User: The target is a bacterial DUF5615 domain-containing protein: MIKFLADENFNNQIVRGILRQNPDIDLVRVQDVNLSGFDDPTVLDWAAKQERIVLTHDVATMITFAYQRIQVGLSMPGLFEVSRRVPVGLAIEEIILIAECSLEGEWEGQVRFLPLR

The starting nanobody, numbered sequentially along its chain: QVQLVESGGGLVQAGDSLRLSCAASGRTDRIFAMAWFRQAPGKEREFVAAIITLIGITYYADSVRGRFTISKDNAKNTVNLRMNSLKSEDTAIYYCAASDWLNLKYFSSESIFDYWGQGTQVTVSS

Here is the predicted structure of the unmutated complex.
Amino acid sequence: MIKFLADENFNNQIVRGILRQNPDIDLVRVQDVNLSGFDDPTVLDWAAKQERIVLTHDVATMITFAYQRIQVGLSMPGLFEVSRRVPVGLAIEEIILIAECSLEGEWEGQVRFLPLR
Amino acid sequence: QVQLVESGGGLVQAGDSLRLSCAASGRTDRIFAMAWFRQAPGKEREFVAAIITLIGITYYADSVRGRFTISKDNAKNTVNLRMNSLKSEDTAIYYCAASDWLNLKYFSSESIFDYWGQGTQVTVSS
């Protein structure tokens, strides 16, 4: 099952909703793993070492560092943006579907908006 | 959706410069990358250049590196291809492409681009 790291500003209602619907999903927040206030390269490196897709509301600041990781041969398991305009219920459904239905490594090197459709 | 309209093609002499433009309209707020591809008569469409639009990182096919420059006009949702030192082998239809996702390992593949323009002809005479 795909694992996630929610960045510090990710909507906690989405996090709680995911875990309420499927408590087996491995989703942690930056604040849960003592990365509060750490810069984007550190957060991305930790996520990669943990084989976690990063969830954020704004990928623009992270894309440069994600690209730099790939350029030097480091992994980037995936980077997903959920717009603040996406309804919470739709975000929850989409993330659960990805967690349950994705192949291991399917999202490596990818940057996506959710929902995928 | 996203609509792409190319302009700036034409007939030029070898050694000349030419500037292509691609204007994006529609749902442009989800565009991660824009690119140029080209197709010469009887050949497969091939990658020319790409830009990650949010951060300005560029990538070029080896055959055009140092001669062509891709750039984004932040004010207008427009991507330009400045082509210097044109050769007869640059003769092709040039297509603008856009993607609402990235594969950071390779963005020269046609498969990541879902939106395409109609193409603009560039002809380089000797």
């Amino acid at each position: 099952m795909i694992k996630f790291l929610a960045d510090e500003n990710f909507n906690n209602q989405i996090v709680r909703g995911i875990l309420r619907q499927n408590p087996d999903i491995d989703l942690v927040r930056v604040q849960d793993v003592n990365l509060s206030g750490f810069d984007d390269p550190t957060v991305l490196d930790w996520a990669a070492k943990q084989e976690r897709i990063v969830l954020t509301h704004d990928v623009a600041t992270m894309i440069t560092f994600a690209y730099q990781r790939i350029q030097v041969g480091l992994s980037m398991p995936g980077l997903f943006e959920v717009s603040r305009r996406v309804p919470v219920g739709l975000a929850i459904e989409e993330i659960i579907l990805i967690a349950e239905c994705s192949l291991e490594g399917e999202w490596e090197g990818q940057v996506r908006f959710l929902p995928l459709r | 959706q996203v609509q792409l309209v190319e302009s700036g093609g034409g007939l030029v002499q070898a050694g000349d410069s030419l500037r292509l433009s691609c204007a994006a309209s529609g749902r442009t707020d989800r565009i991660f990358a824009m690119a140029w591809f080209r197709q010469a008569p009887g050949k497969e469409r091939e990658f020319v250049a790409a830009i990650i639009t949010l951060i300005g990182i560029t990538y070029y096919a080896d055959s055009v590196r140092g001669r062509f420059t891709i750039s984004k006009d932040n004010a207008k949702n427009t991507v330009n291809l400045r082509m210097n030192s044109l050769k007869s082998e640059d003769t092709a239809i040039y297509y603008c492409a856009a993607s609402d996702w990235l594969n950071l390992k390779y963005f020269s593949s046609e498969s990541i681009f879902d939106y395409w323009g109609q193409g603009t002809q560039v002809t380089v005479s000797s």

Reply: All structures and binding outcomes here come from model predictions, with nothing measured in an assay.

User: What does Arg30Val/Ile55Asn do to the binder? Arg30 rests on target Phe113 and hydrogen-bonds to the Pro115 backbone, while Ile55 contacts target Ile63.

Reply: Predicted binding is much weaker than at the start. Val30 meets target Arg117 instead, and Asn55 only grazes the target. Losing both a hydrogen bond and a nonpolar contact probably explains it.

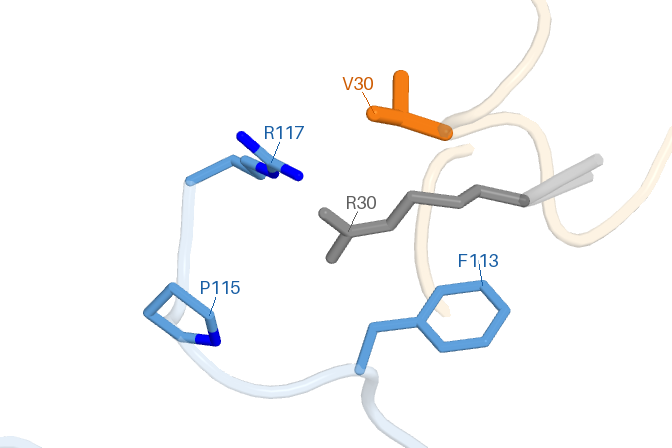
Arg30Val near target Phe113, Pro115 and Arg117, with old side chains gray, new ones orange and target residues blue. Here and below, any dashes link polar atoms that lie close in one sampled model; the text counts only contacts that most of the models share.

User: And Phe32Glu/Ile52Leu? Phe32 covers target Val59, Ile63, Val111, Arg112 and Phe113, while Ile52 brushes Ile63.

Reply: This design is inferior by the score. Glu32 keeps only Phe113, Leu52 has no lasting contact, and binder Arg30 loses its hold. A charge probably suits this largely hydrophobic patch poorly.

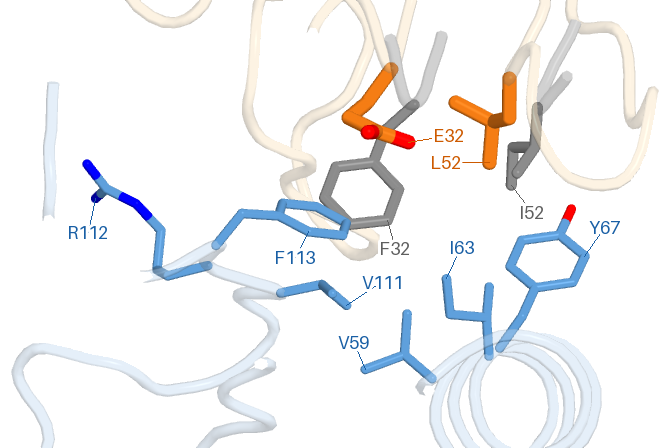
Phe32Glu/Ile52Leu near target Ile63, Val111 and Phe113.

User: What about Arg30Lys/Trp101Met/Leu102Ile/Leu104Gln? Besides Arg30, this replaces three CDR3 residues. Trp101 touches target Gln110 and Arg112, Leu102 touches Ile63 and Val111, and Leu104 touches Ala66, Tyr67, Ile70 and Val111.

Reply: It is far less likely to bind, by the model, which finds no reliable placement. Glutamine may suit that nonpolar surface badly, but four mutations prevent assigning blame.

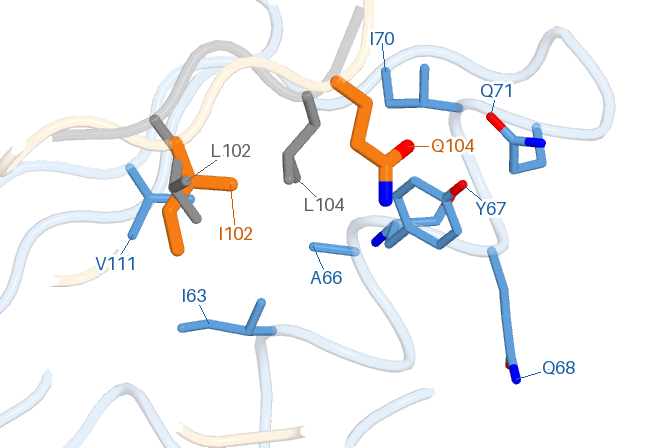
Leu104Gln and Leu102Ile overlaid on the earlier pose, near target Ile63, Tyr67 and Val111.

User: How does Leu104Phe/Lys105Asn fare? Leu104 also has a backbone hydrogen bond to target Gly109, and Lys105 leans on Ile70.

Reply: The pair is computed to be unfavorable. Phe104 keeps leucine's contacts and adds target Met76, while Asn105 hardly reaches Ile70. The ring may fit less well, or the shorter neighbor may cost more than the ring adds.

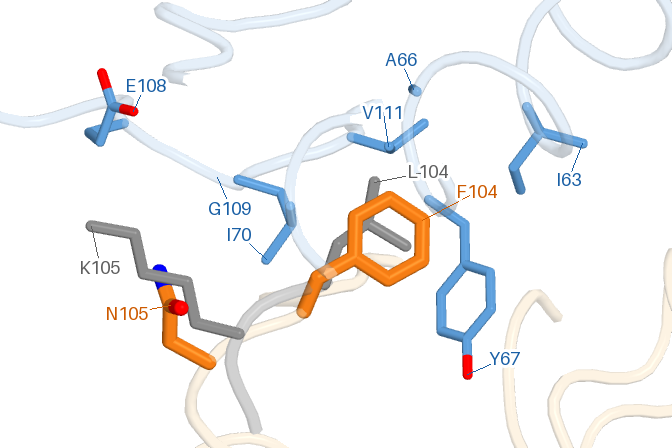
Leu104Phe/Lys105Asn near target Tyr67, Ile70 and Gly109.

User: Take Arg30Phe/Trp101Val, replacing the residues against target Phe113 and Pro115, and against Gln110 and Arg112.

Reply: By the score, it is far inferior. Phe30 touches target Phe113 and Arg117 but cannot make arginine's side-chain hydrogen bond, and Val101 keeps only Arg112. Binder Phe107 also leaves target Tyr67. A new salt bridge from binder Asp100 to Arg117 apparently cannot compensate.

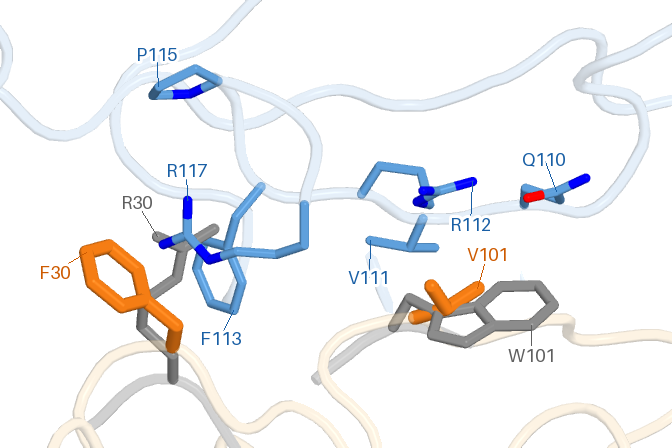
Arg30Phe/Trp101Val near target Gln110, Arg112 and Phe113.

User: What happens with Ile57Val/Leu104Gly? Ile57 in CDR2 sits against target Tyr67, which Leu104 also touches.

Reply: Predicted binding becomes much weaker. Gly104 retains the backbone bond to target Gly109 but has no side chain to cover the helix, and Val57 scarcely reaches Tyr67. Binder Phe32 and Leu102 lose contacts too, suggesting that backbone pairing needs hydrophobic support.

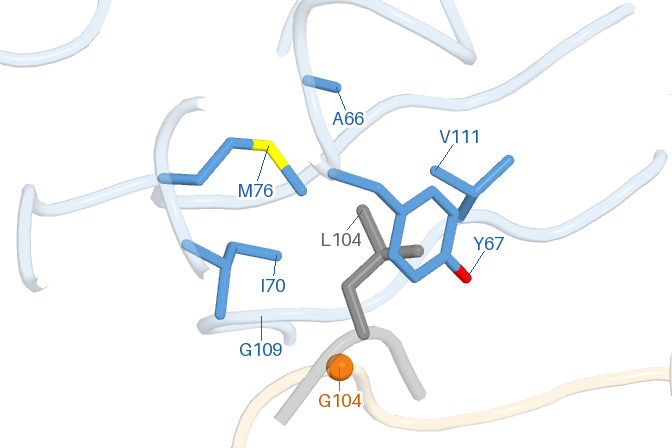
Leu104Gly near target Ala66, Tyr67, Ile70 and Val111.

User: And Phe32Leu/Ser108Thr? Phe32 spans the target patch from Val59 to Phe113, while Ser108 has no regular contact.

Reply: This is superior by the score and becomes the best design so far, so both mutations carry forward. Leu32 touches just target Val111 and Phe113, Thr108 stays off the interface, and binder Ile52 now meets Tyr67. A smaller hydrophobic residue may let the loops settle better, though neither mutation is tested alone.

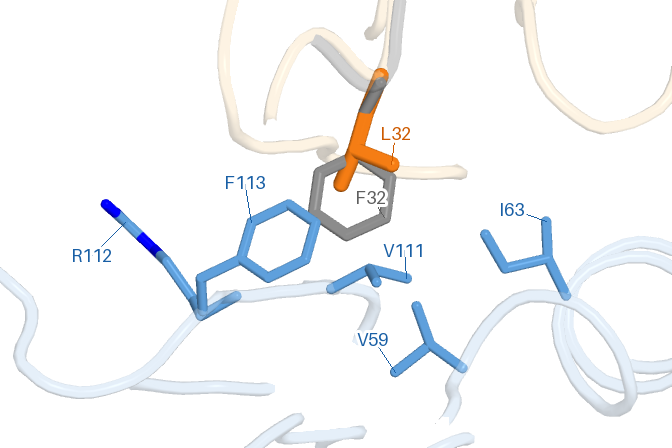
Phe32Leu near target Ile63, Val111 and Phe113.

User: From there, what does Trp101Tyr/Leu102Val do? Trp101 lies along target Gln110 and Arg112, and Leu102 touches Ile63 and Val111, pairing backbones with the latter.

Reply: The model makes it less likely to bind. Tyr101 loses Gln110, and Val102 keeps the backbone bond but loses Ile63. Both smaller side chains seem to fall short.

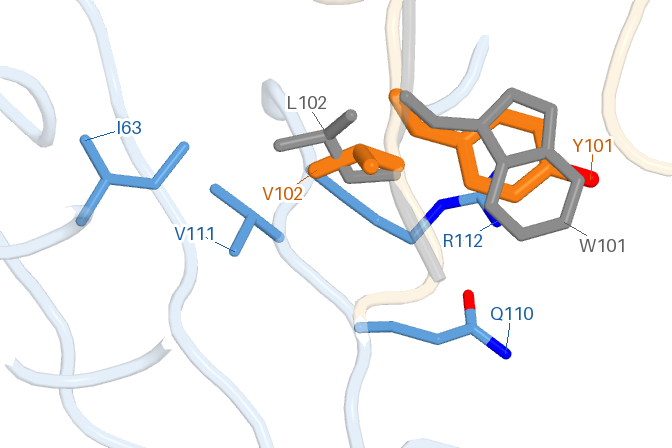
Trp101Tyr/Leu102Val near target Ile63, Gln110, Val111 and Arg112.

User: Consider Leu32Asp/Ile52Leu/Asp100Ser/Leu102Arg. Both leucines being replaced touch target Val111, Ile52 meets Tyr67, and Asp100 skims Phe113.

Reply: The computed effect is very unfavorable, and no dependable complex emerges. Placing two charges against a hydrophobic surface is a plausible cause.

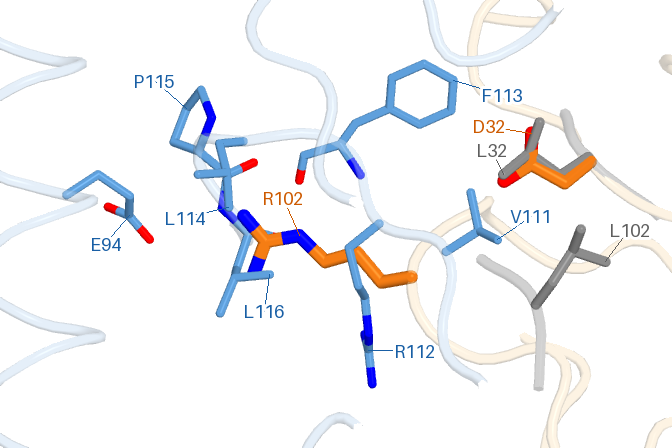
Leu102Arg and Leu32Asp overlaid on the earlier pose, near target Val111 and Phe113.

User: What about Leu32Val/Leu102Glu, at the same two leucines beside target Val111?

Reply: Predicted binding is far weaker, and the model cannot place the binder with confidence. Valine shortens one side chain, while glutamate would probably be costly to bury near target Ile63.

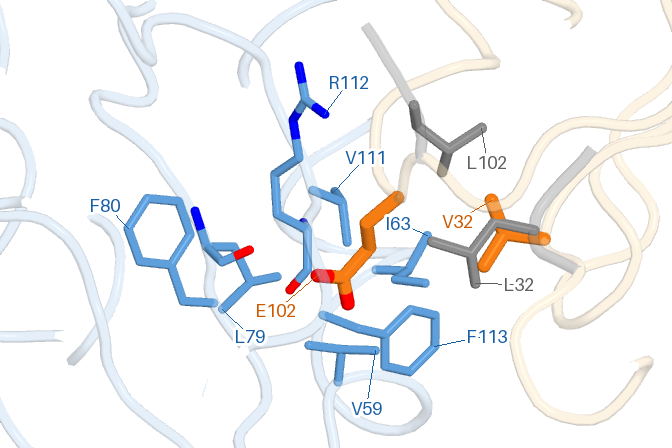
Leu32Val/Leu102Glu overlaid on the earlier pose, near target Ile63, Val111 and Phe113.

User: How about Ile57Glu/Asn103Phe? Ile57 contacts target Tyr67, and Asn103 lightly brushes Glu108, Gly109 and Gln110.

Reply: It is inferior by the score to the best design so far. Glu57 still touches Tyr67, and Phe103 settles against Gly109. The contacts leave this unexplained, though glutamate may be a poorer partner for the aromatic ring.

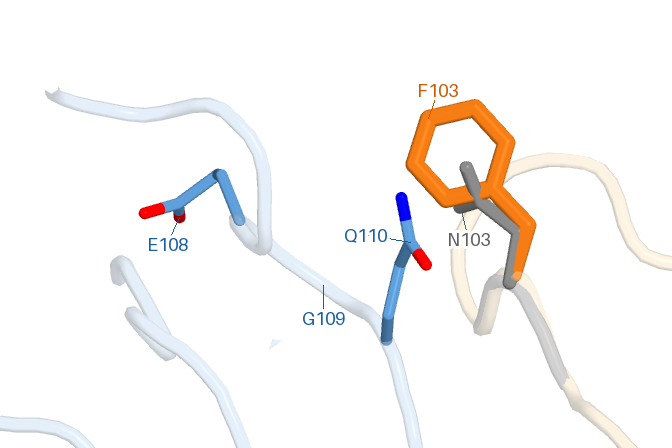
Asn103Phe near target Glu108, Gly109 and Gln110.

User: And Ile55Thr/Leu104Trp? Ile55 now touches target Ile63 and Thr64, and Leu104 sits among Ala66, Tyr67, Ile70 and Val111.

Reply: Binding is much less likely, by the model. Thr55 loses Thr64, Trp104 loses Ala66 and Val111, and binder Ile52 and Lys105 come off the helix. Tryptophan is probably too bulky to sit where leucine does.

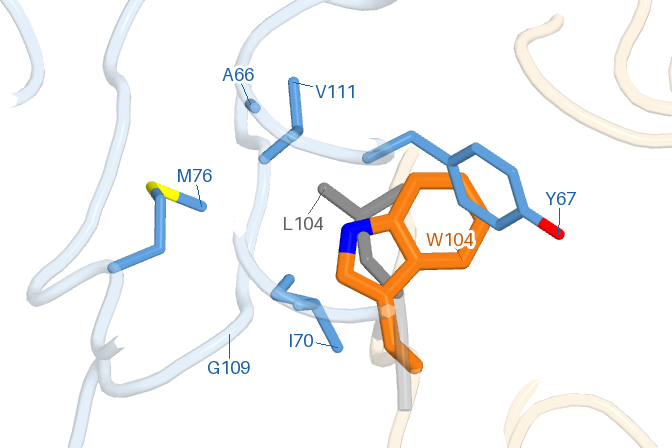
Leu104Trp near target Ala66, Tyr67, Ile70 and Val111.

User: What comes of Arg30Met/Leu32Met/Ile55Phe/Leu102Tyr? Arg30 now hydrogen-bonds to the backbone of target Phe113 and Pro115, and the others cover Ile63, Thr64, Val111 and Phe113.

Reply: The set is computed to be highly unfavorable, leaving the binder's position uncertain. Methionine cannot replace arginine's hydrogen bonds, and two new rings may crowd target Ile63.

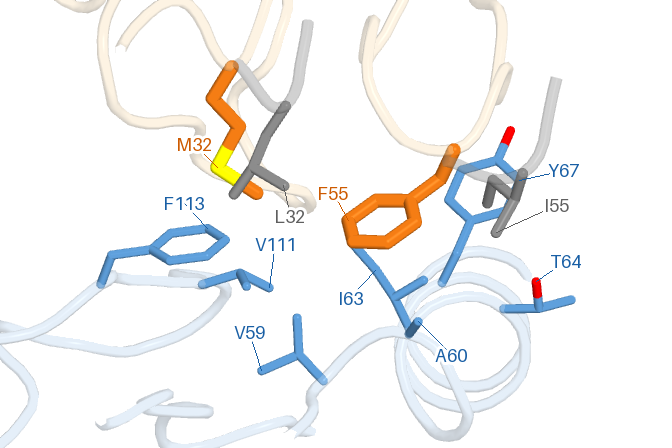
Ile55Phe and Leu32Met near target Ile63, Thr64 and Phe113.

User: Take Trp101Met/Leu102Thr, where the old residues line target Gln110, Val111 and Arg112, with Leu102 reaching Ile63.

Reply: The design is far inferior by the score. Met101 keeps both of tryptophan's partners, but Thr102 loses Ile63, and binder Arg30 loses its hydrogen bond to Phe113. Like valine, threonine seems too short to bridge the target's strand and helix.

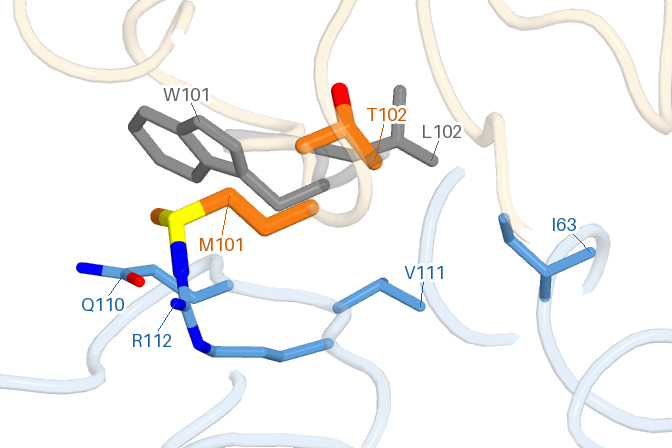
Trp101Met/Leu102Thr near target Ile63, Gln110, Val111 and Arg112.

User: What about Leu32Asp/Ile57Thr/Leu102Phe/Leu104Trp? All three leucines touch target Val111, and Ile57 touches Tyr67.

Reply: Much weaker binding is predicted, without a trustworthy arrangement of the two proteins. A charge and two large rings around Val111 could disrupt the fit, though their effects cannot be separated.

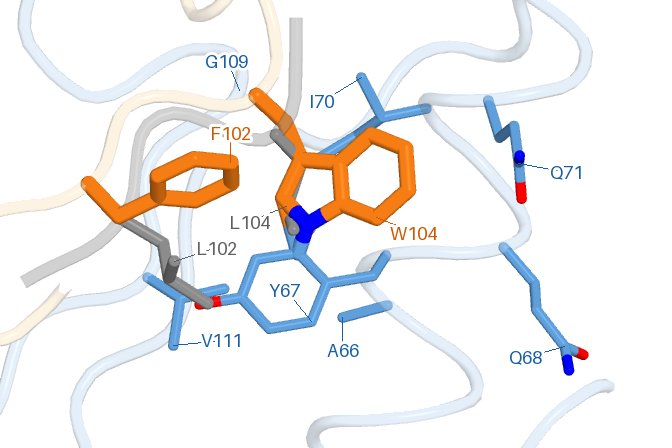
Leu104Trp and Leu102Phe overlaid on the earlier pose, near target Tyr67, Ile70 and Val111.

User: And Arg27Tyr/Ala33Leu/Asn103Asp/Lys105Tyr? Arg27 and Ala33 make no lasting contact, Asn103 skims the target around Gly109, and Lys105 leans on Ile70.

Reply: Predicted binding is stronger, making this the best design so far, with all four mutations kept. Tyr105 touches target Ile70, Glu108 and Gly109 and hydrogen-bonds to Glu108, while binder Leu104 gains side-chain or backbone packing against Gly109. Tyr27 and Leu33 stay off the target, and Asp103 only grazes it. Tyrosine's ring and hydroxyl plausibly suit this partly polar edge, but no design isolates that mutation.

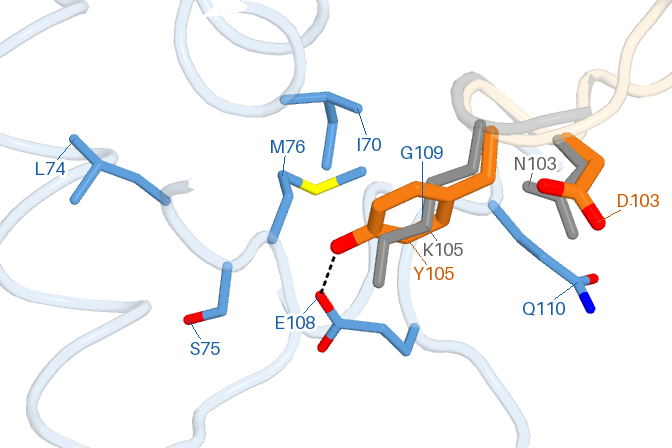
Lys105Tyr and Asn103Asp near target Ile70, Glu108 and Gly109.

User: On that design, what does Ile55Val/Ile57Thr/Leu102Pro/Leu104Phe do? The isoleucines touch target Ile63, Thr64 and Tyr67, and the leucines pair backbones with Val111 and Gly109.

Reply: It is computed to be very unfavorable, and the binder sits differently. Both backbone bonds vanish, Pro102 and Phe104 move to target Phe113, Val55 moves to Tyr67, and Thr57 disengages. Proline lacks a backbone amide hydrogen, which may help undo the pairing.

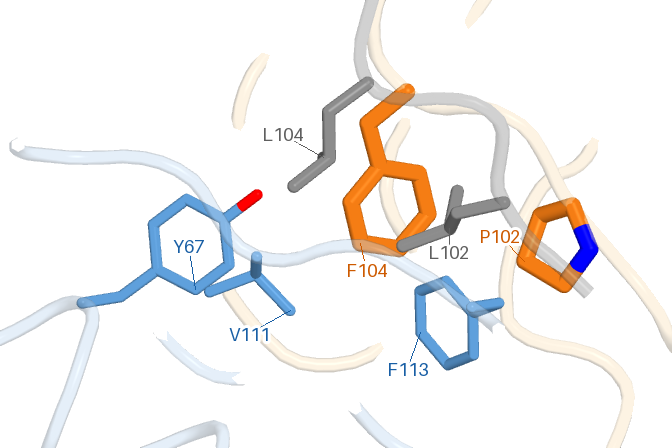
Leu104Phe and Leu102Pro, with the old binder overlaid on the new pose, near target Tyr67, Val111 and Phe113.

User: How does Arg30Met/Ile57Val/Leu102Ile/Asp103Gly fare? Arg30 holds target Phe113 and Pro115, Ile57 meets Tyr67, Leu102 touches Ile63 and Val111, and Asp103 brushes Gly109.

Reply: By the model, it is far less likely to bind. Ile102 and Gly103 preserve the old contacts, but Met30 loses both hydrogen bonds. Binder Val57 and Ile52 leave target Tyr67, although binder Tyr59 moves onto it. Those losses probably contribute.

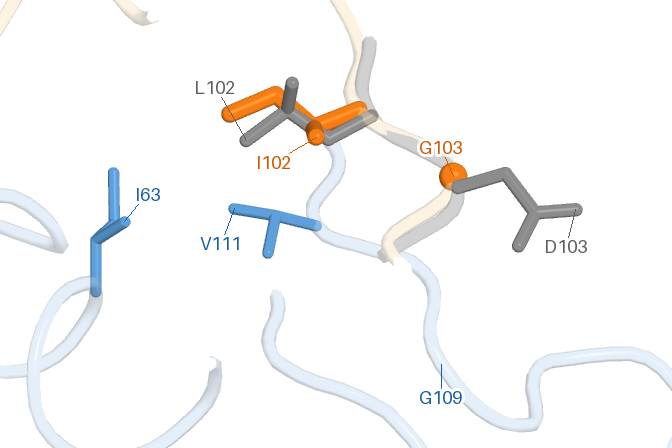
Leu102Ile and Asp103Gly near target Ile63, Gly109 and Val111.

User: Which design is best overall?

Reply: The one carrying Arg27Tyr/Phe32Leu/Ala33Leu/Asn103Asp/Lys105Tyr/Ser108Thr is far superior to the start by the score, with a confidently predicted interface.

Its sequence is: QVQLVESGGGLVQAGDSLRLSCAASGYTDRILLMAWFRQAPGKEREFVAAIITLIGITYYADSVRGRFTISKDNAKNTVNLRMNSLKSEDTAIYYCAASDWLDLYYFTSESIFDYWGQGTQVTVSS

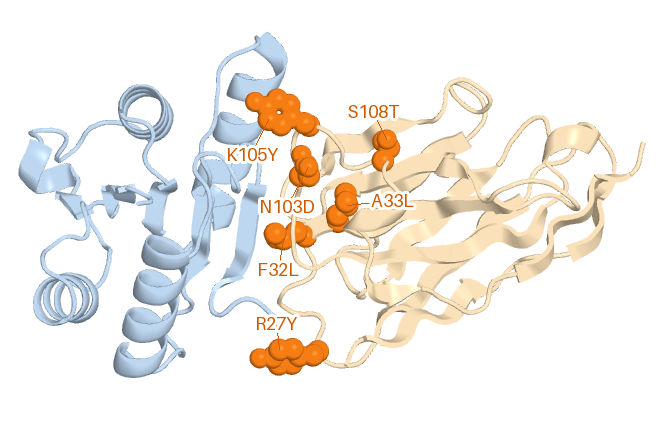
The final complex, with the target pale blue, the binder pale orange and side chains that differ from the start as orange spheres.

User: What does this target want from a binder?

Reply: The predictions favor a CDR3 that pairs backbones with target Gly109 and Val111, using leucines at binder positions 102 and 104 to reach the helix from Ile63 to Ile70. Beside them, they favor Trp101 along target Gln110 and Arg112, and Tyr105 spanning Ile70 and Glu108.

In CDR1, they favor Arg30 hydrogen-bonding to the target backbone at Phe113 and Pro115, and a medium-sized hydrophobic residue, leucine, at 32. Nonpolar binder residues cover the helix: Leu54 on target Ala60, Ile55 on Ile63 and Thr64, and Ile52, Ile57 and Phe107 on Tyr67.

Designs that replace Arg30 or Trp101, put charges at 32 or 102, shorten Ile55 or Ile57, or exchange Leu102 or Leu104 for anything else tried all have weaker predicted binding. Since mutations always come in groups, these preferences remain inferences.